A tryptophan on a helix of the target offered a broad ring for a binder to lie against, in a site that also held a phenylalanine, a methionine and several aliphatic and polar side chains. The target was the RAVE complex protein Rav1 C-terminal domain-containing protein from Fungi incertae sedis, and the binder was a nanobody. All structures and binding outcomes here were computed, not measured.

Target sequence: MERKSIRDQLIQSIGFCPKDAIGWLYAARGFYKLKQFHMVIECVAPALRNERTKREGQHLLAFSLLNTSQPEAAAGAFFKSIGYGNDTDWQPLVELLMDNPKLKLT

Starting nanobody: EVQLVESGGGLVQPGGSLRLSCAASGFTLSKYIMSWVRQAPGKGLEWIGVILPSGKTNYNPSLKSLVTISRDNSKNTLYLQMNSLRAEDTATYYCARLFASGYGGGGVGLDIWGQGTTVTVSS

Structure prediction before any mutation:
């Protein structure tokens, strides 16, 4: 399978490439609603670097990792999301840890 | 070696209150995020809430009005206060330590569990 750049994939999907963190967040939000979770993971990073967008961006990342069968990465992402103030992510984090008691600690 | 021991369970009437204790040994309880969980007979585990080193708490929204988590650092003991108990609150209650690596490659897990204490709500 041939992989295109994230810019090319965005242009094909939504017709433009975002230019700022808010635009990248909206793209990630859109892919999340479409259940294209690996696209969320691919495009959310610019939103994670900006104070206005990182809280929601981290939340979307955490659930997208969960929905792409990456429980170790999802647990870390949920914990970081809580650190940004997403207190509602306590429930999915602890449920994930209870369902995966063998998750390795580092 | 580290250990968590729950106590305070027993039989209580509907509408009653109960305080569960979780005594920690081998580590300083206030340095870790601590959690309460329960398991009703024949059901899966259900998260109740957490308390952070800062003392901040977060609860399962469905249980928030019924429970309060606190701790006594001088006794190295975690508490779960439960009020207005109902038959559906019948369960084994566990405390657990959440460990998180804070640097770089961050892992997070529930690494230490107690053996549980059983609460039965019945008339």
């Amino acid at each position: 399978m041939e992989r295109k750049s994230i810019r090319d994939q965005l242009i094909q999907s939504i017709g433009f490439c975002p230019k700022d963190a808010i635009g990248w967040l909206y793209a990630a939000r859109g892919f999340y609603k479409l259940k294209q979770f690996h696209m969320v993971i691919e495009c959310v990073a610019p939103a994670l670097r900006n104070e206005r967008t990182k809280r929601e961006g981290q939340h979307l990342l955490a659930f997208s990792l969960l929905n792409t069968s990456q429980p170790e990465a999802a647990a870390g992402a949920f914990f970081k999301s809580i650190g940004y103030g997403n207190d509602t992510d306590w429930q999915p984090l602890v449920e994930l840890l209870m369902d995966n008691p063998k998750l390795k600690l580092t | 070696e580290v250990q968590l021991v729950e106590s305070g369970g027993g039989l209580v009437q509907p509408g009653g209150s109960l305080r569960l204790s979780c005594a920690a040994s081998g580590f300083t309880l206030s340095k870790y995020i601590m959690s309460w969980v329960r398991q009703a007979p024949g059901k899966g585990l259900e998260w109740i809430g957490v308390i952070l080193p800062s003392g901040k708490t977060n609860y399962n929204p469905s249980l928030k009005s019924l429970v309060t988590i606190s701790r006594d650092n001088s006794k190295n003991t975690l508490y779960l206060q439960m009020n207005s108990l109902r038959a559906e609150d019948t369960a084994t209650y566990y405390c657990a330590r959440l460990f998180a690596s804070g640097y770089g490659g961050g892992g997070v897990g529930l690494d230490i569990w107690g053996q549980g204490t059983t609460v039965t709500v019945s008339s």

Numbering ran sequentially along each chain, not by an antibody scheme. At the start, binder Ile33, Trp47, Val50, Leu52 and Asn58 surrounded target Trp90. Framework residues Val37 and Leu45 met target Met98, while the CDR3 loop covered target Phe79, Leu97 and Leu105. Each round altered the incumbent, the best design so far, and was judged against it.

Round 1 made p.Gly107Ser in CDR3, and the predicted effect was neutral. The glycine had grazed target Lys104, and the serine only grazed target Leu105, suggesting a peripheral position.

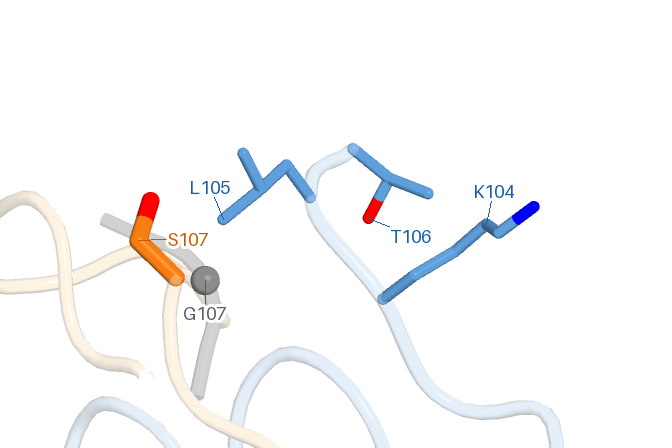
The p.Gly107Ser substitution, old residue in gray and new in orange, with target Lys104, Leu105 and Thr106 in blue. Only one of the repeated predictions is pictured each time, with dashes for its possible hydrogen bonds; only those that persist from model to model count as bonds in the text.

Round 2, p.Ser35Phe/p.Gly107Ser, had a negative predicted effect. In CDR1, Ser35 had scarcely reached target Val94, whereas phenylalanine pressed against both Val94 and Trp90. However, binder Val108 lost target Leu97. Since p.Gly107Ser alone had been neutral, the bulky ring was the likelier cause.

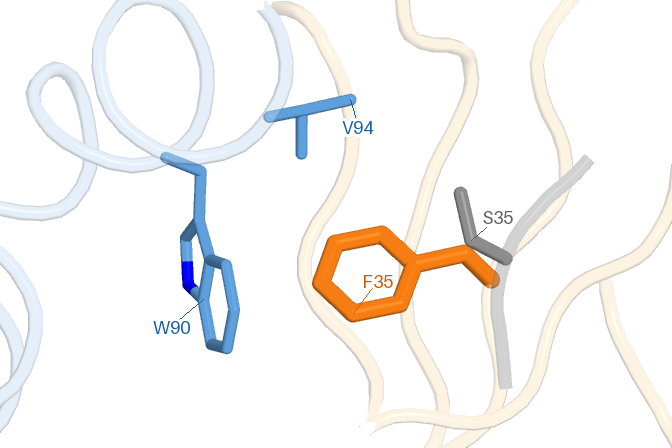
The p.Ser35Phe substitution beside target Trp90 and Val94.

For p.Gly105Ala/p.Val108Thr in round 3, the predicted effect was strongly negative. CDR3 position 105 made no lasting contact in either form. Binder Val108 had touched target Ala75, Phe79 and Leu97, but threonine kept only Leu97. Its hydroxyl may have suited this nonpolar patch poorly, though neither substitution was tested alone.

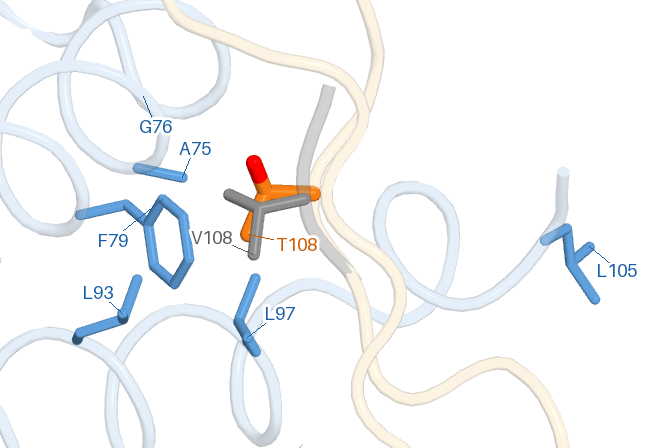
The p.Val108Thr substitution near target Ala75, Phe79 and Leu97.

Round 4 combined p.Asn58Arg/p.Leu110Met, with a strongly negative predicted effect. Asn58 in CDR2 had rested on target Asp87 and Trp90, and Leu110 in CDR3 on target Leu97. The variant could not be placed reliably on the target, leaving no new contacts to explain the result.

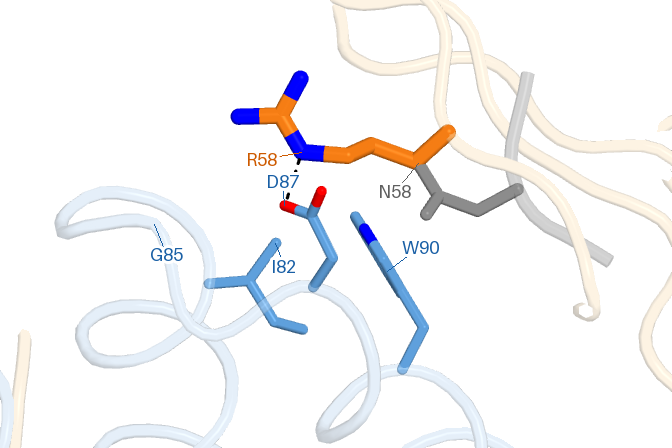
The p.Asn58Arg substitution with target Asp87 and Trp90.

In round 5, p.Val50Leu/p.Ser101Leu was predicted to be neutral. CDR2 position 50 still lay against target Trp90, and the new CDR3 leucine reached target Leu105, where serine had made no stable contact. Binder Asn58 lost target Asp87, so gains and losses may have cancelled.

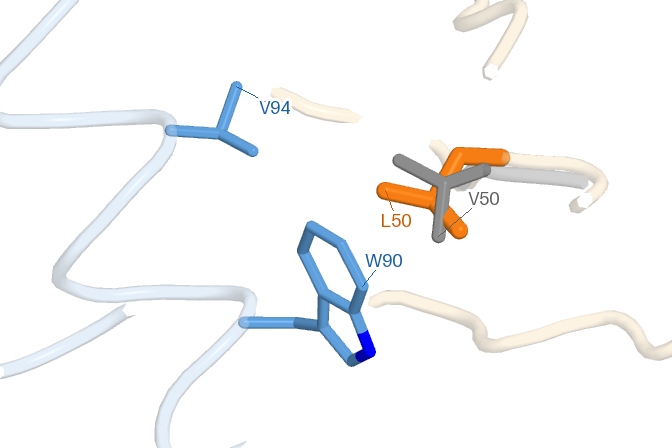
The p.Val50Leu substitution beside target Trp90 and Val94.

Round 6 tried p.Leu52Tyr in CDR2, and its predicted effect was negative. The tyrosine hydrogen-bonded to target Trp90 in place of leucine's nonpolar contact, and the framework gained backbone hydrogen bonds to target Gln91. Yet binder Asn58 left target Trp90 and binder Val108 left target Leu97. The lost packing apparently outweighed the new bonds, and the starting design remained the incumbent.

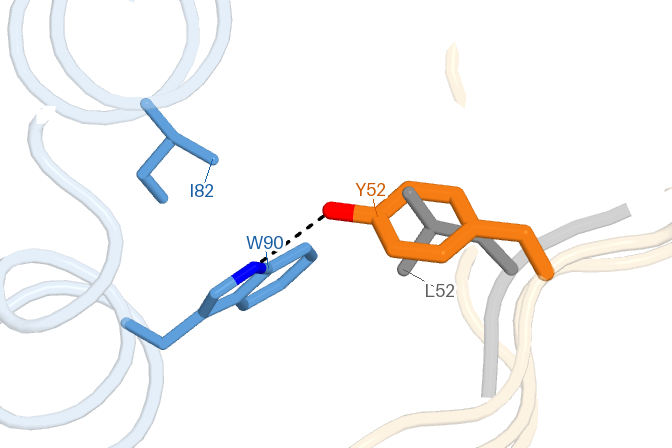
The p.Leu52Tyr substitution with target Ile82 and Trp90.

Round 7 introduced p.Leu110Asn/p.Asp111Thr in CDR3, and the predicted effect was positive. Position 110 gave up target Leu97 and merely brushed target Pro101 and Lys102. Where aspartate had made no lasting contact, Thr111 settled against target Leu97, Met98 and Pro101, and its backbone hydrogen-bonded to that of Pro101. An uncharged residue was plausibly easier to bury there, although the two substitutions were not separated.

The nanobody also shifted. Its Leu45 and Trp47 gained backbone hydrogen bonds to target Gln91 and its Pro61 met target Thr88, while its Leu52 and Asn58 drew away from target Trp90. This design became the incumbent.

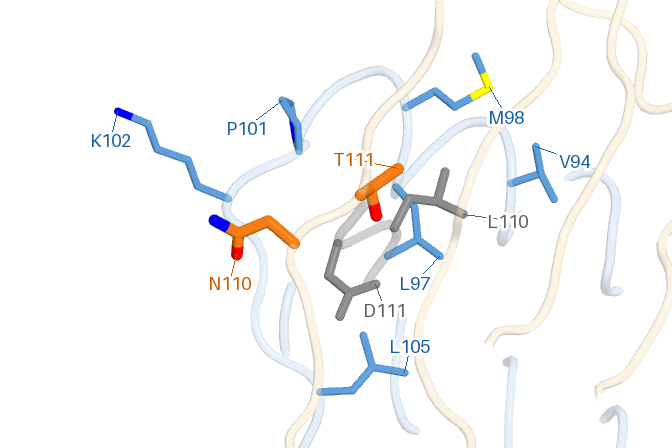
The p.Leu110Asn/p.Asp111Thr substitutions with target Leu97, Met98, Pro101 and Lys102.

Round 8, p.Ala96Glu/p.Thr111Glu, produced a strongly negative predicted effect. Binder Ala96 had touched target Met98, which Thr111 also covered. No dependable complex emerged, but two carboxylates would probably be costly to bury against this nonpolar surface.

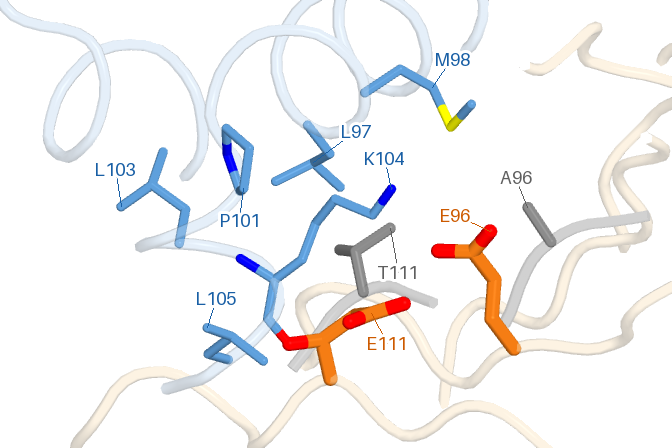
The p.Ala96Glu/p.Thr111Glu substitutions near target Leu97, Met98 and Pro101.

With p.Leu98Tyr in round 9, the predicted effect was sharply negative. This CDR3 leucine had bridged target Trp90, Val94 and Leu97. Tyrosine lost Trp90, and binder Ala96 lost target Met98, suggesting that the space fitted a branched aliphatic side chain better than a long, flat one.

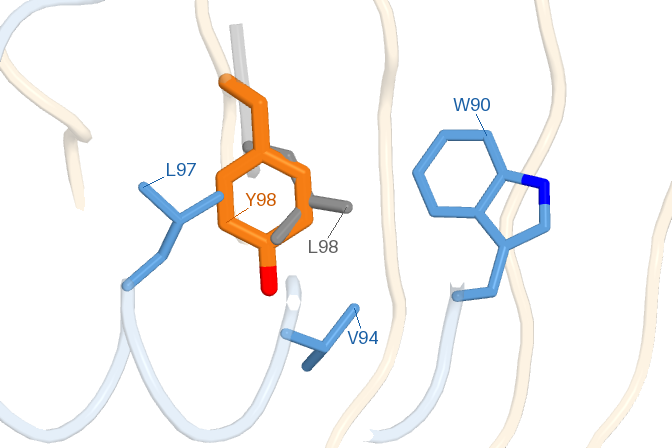
The p.Leu98Tyr substitution among target Trp90, Val94 and Leu97.

Round 10 paired p.Ile33Pro/p.Thr111Ser and gave a strongly negative predicted effect. Ile33 in CDR1 had spanned target Phe79 and Trp90, and binder Thr111 had held the patch around target Pro101. The variant had no trustworthy placement. Proline could have removed packing and distorted CDR1, but its role was not isolated.

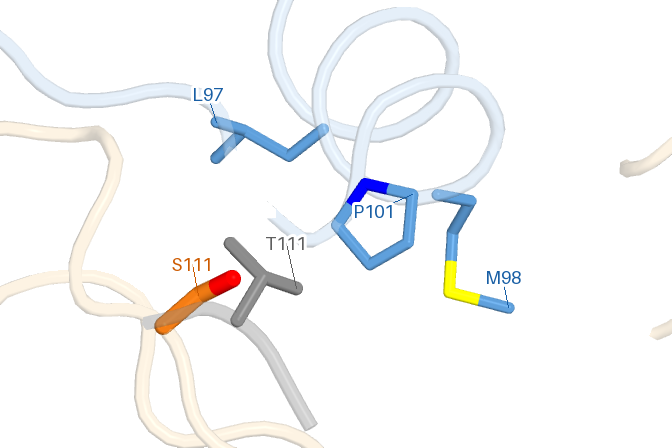
The p.Thr111Ser substitution with target Leu97, Met98 and Pro101.

The predicted effect of p.Ser35Val/p.Phe99Ile, in round 11, was strongly negative. Binder Val35 only skimmed target Trp90 and Val94. In CDR3, Phe99 had engaged target Phe79, Leu97 and Leu105, whereas isoleucine just reached Leu105. The nanobody moved and lost further contacts with target Leu97 and Met98. Removing the aromatic ring seemed the likelier cause.

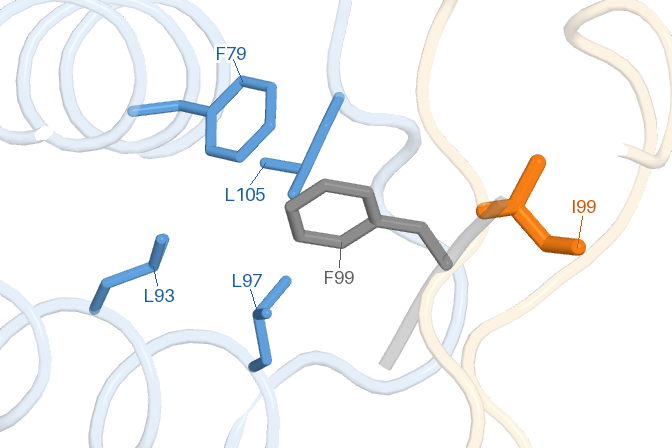
The p.Phe99Ile substitution among target Phe79, Leu93, Leu97 and Leu105.

Round 12 tested p.Ser101Leu alone, with a positive predicted effect. Serine had lacked a stable partner, but leucine lay against target Phe79, and binder Asn110 closed onto target Lys102. In round 5 this leucine had met target Leu105 instead, so its value probably depended on the pose or the accompanying substitutions. It was carried forward in the new incumbent.

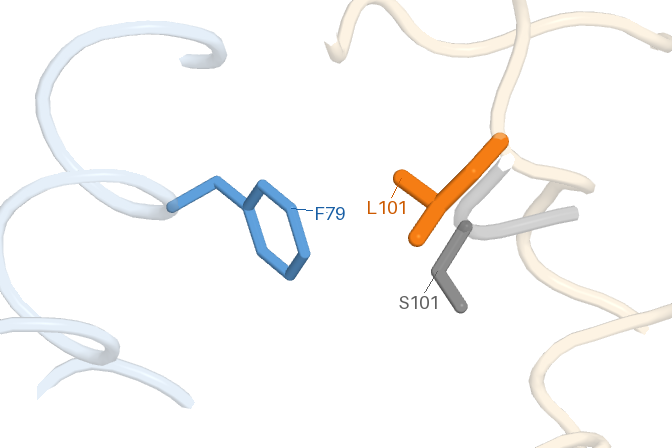
The p.Ser101Leu substitution beside target Phe79.

In round 13, p.Leu101Tyr had a negative predicted effect. Tyrosine still touched target Phe79, but binder Asn110 lost target Lys102. The larger ring may have nudged the loop without adding useful contact.

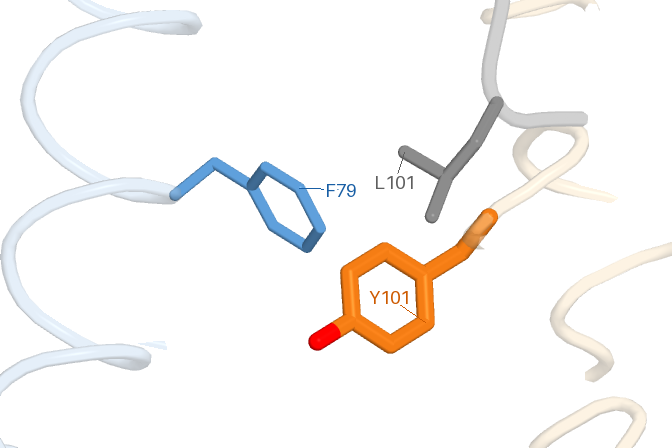
The p.Leu101Tyr substitution beside target Phe79.

Round 14 brought p.Gly105Asp, for which the predicted effect was negative. The glycine had brushed target Phe79, the aspartate found no lasting partner, and binder Trp47 lost target Val94. These contacts explained little, although glycine's flexibility may have helped CDR3 keep a suitable shape.

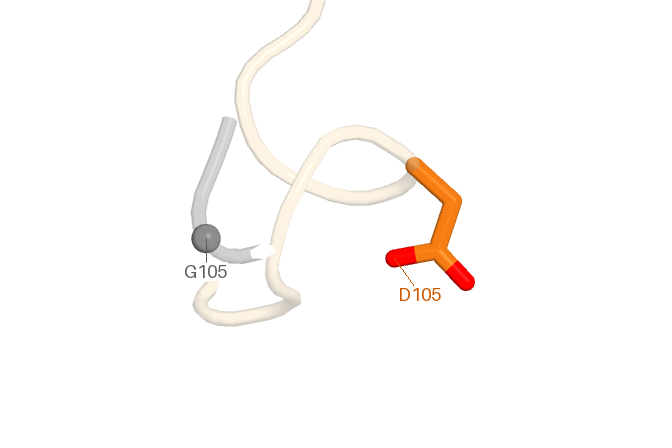
The p.Gly105Asp substitution, with the old binder laid onto the new pose and no target residue near enough to draw.

For p.Phe99Lys in round 15, the predicted effect was strongly negative. A charged chain replaced the ring that had joined target Phe79, Leu97 and Leu105, and no reliable complex was found. Together with round 11, this suggested a need for a large hydrophobic side chain, probably an aromatic one.

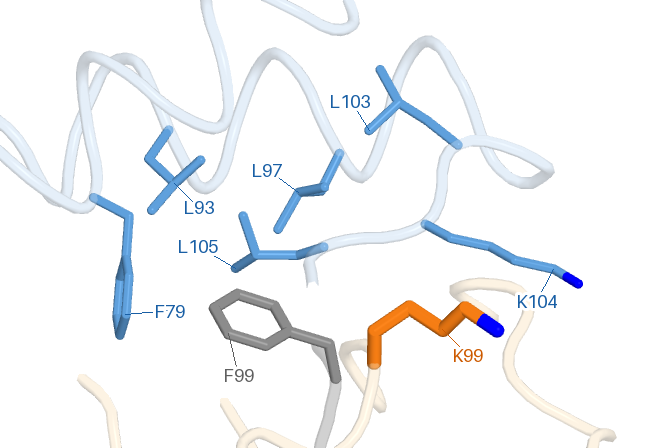
The p.Phe99Lys substitution near target Phe79, Leu93, Leu97 and Leu105.

Round 16, p.Ala96Lys, had a severely negative predicted effect. In the incumbent, this alanine at the base of CDR3 only lightly touched target Met98, and with lysine the binding arrangement became uncertain. As with the glutamate in round 8, a long, charged side chain may have had no room.

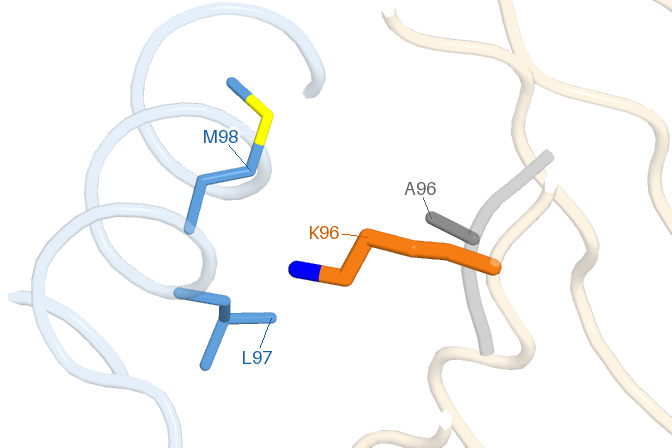
The p.Ala96Lys substitution with target Leu97 and Met98.

Round 17 combined p.Leu52Tyr/p.Thr111Ser, and the predicted effect was positive. Binder Leu52 no longer had a stable contact, whereas tyrosine both lay against target Trp90 and hydrogen-bonded to it. Binder Ser111 kept the backbone bond to target Pro101 and traded threonine's packing for hydrogen bonds to the backbones of target Leu97 and Pro101. The framework also rearranged its contacts with target Val94 and Met98.

Both substitutions were kept, and neither could be credited alone. Unlike in round 6, tyrosine replaced an idle leucine, which may explain the different outcome. The result also pointed to proline as the likelier problem in round 10.

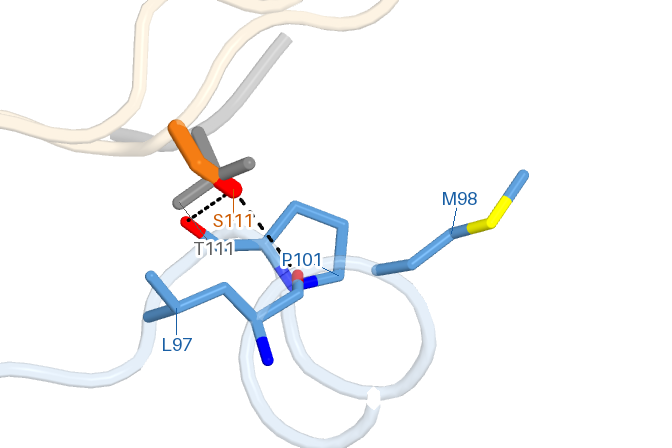
The p.Thr111Ser substitution beside target Leu97, Met98 and Pro101.

The best design overall carried p.Leu52Tyr/p.Ser101Leu/p.Leu110Asn/p.Asp111Ser, and its predicted effect relative to the start was strongly positive.

Final nanobody: EVQLVESGGGLVQPGGSLRLSCAASGFTLSKYIMSWVRQAPGKGLEWIGVIYPSGKTNYNPSLKSLVTISRDNSKNTLYLQMNSLRAEDTATYYCARLFALGYGGGGVGNSIWGQGTTVTVSS

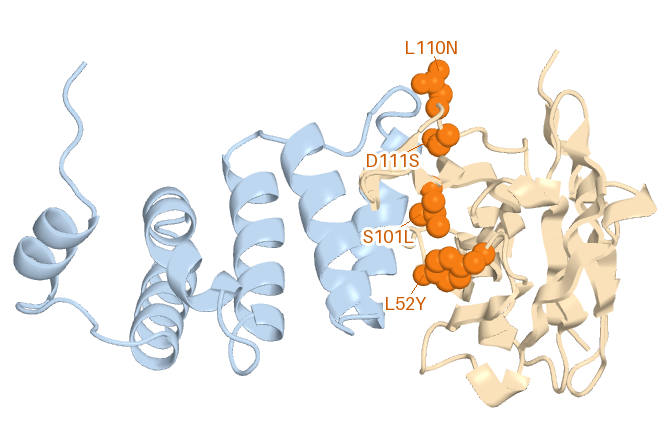
The whole final complex, with the target in pale blue, the binder in pale orange and side chains that differ from the start as orange spheres.

For this target, the predictions favored a closely fitted hydrophobic core. Binder Leu98 bridged target Trp90, Val94 and Leu97, while the ring of binder Phe99 reached target Phe79, Trp90, Leu93, Leu97 and Leu105. Binder Ile33, Trp47 and Val50 enclosed target Trp90, and framework Val37, Leu45, Tyr94 and Trp113 covered the helix around target Val94 and Met98. Against target Phe79, leucine at binder position 101 was preferred to serine or tyrosine.

Around that core, they favored uncharged polar residues: a small hydroxyl side chain at binder position 111, alongside Asn110, to meet the target near Pro101, and, in the shifted pose with Ser111, a tyrosine at 52 to reach target Trp90. They argued against charge at binder positions 96, 99 and probably 111, aromatic bulk at 35, 98 and 101, replacing Gly105 and, less certainly, proline at 33.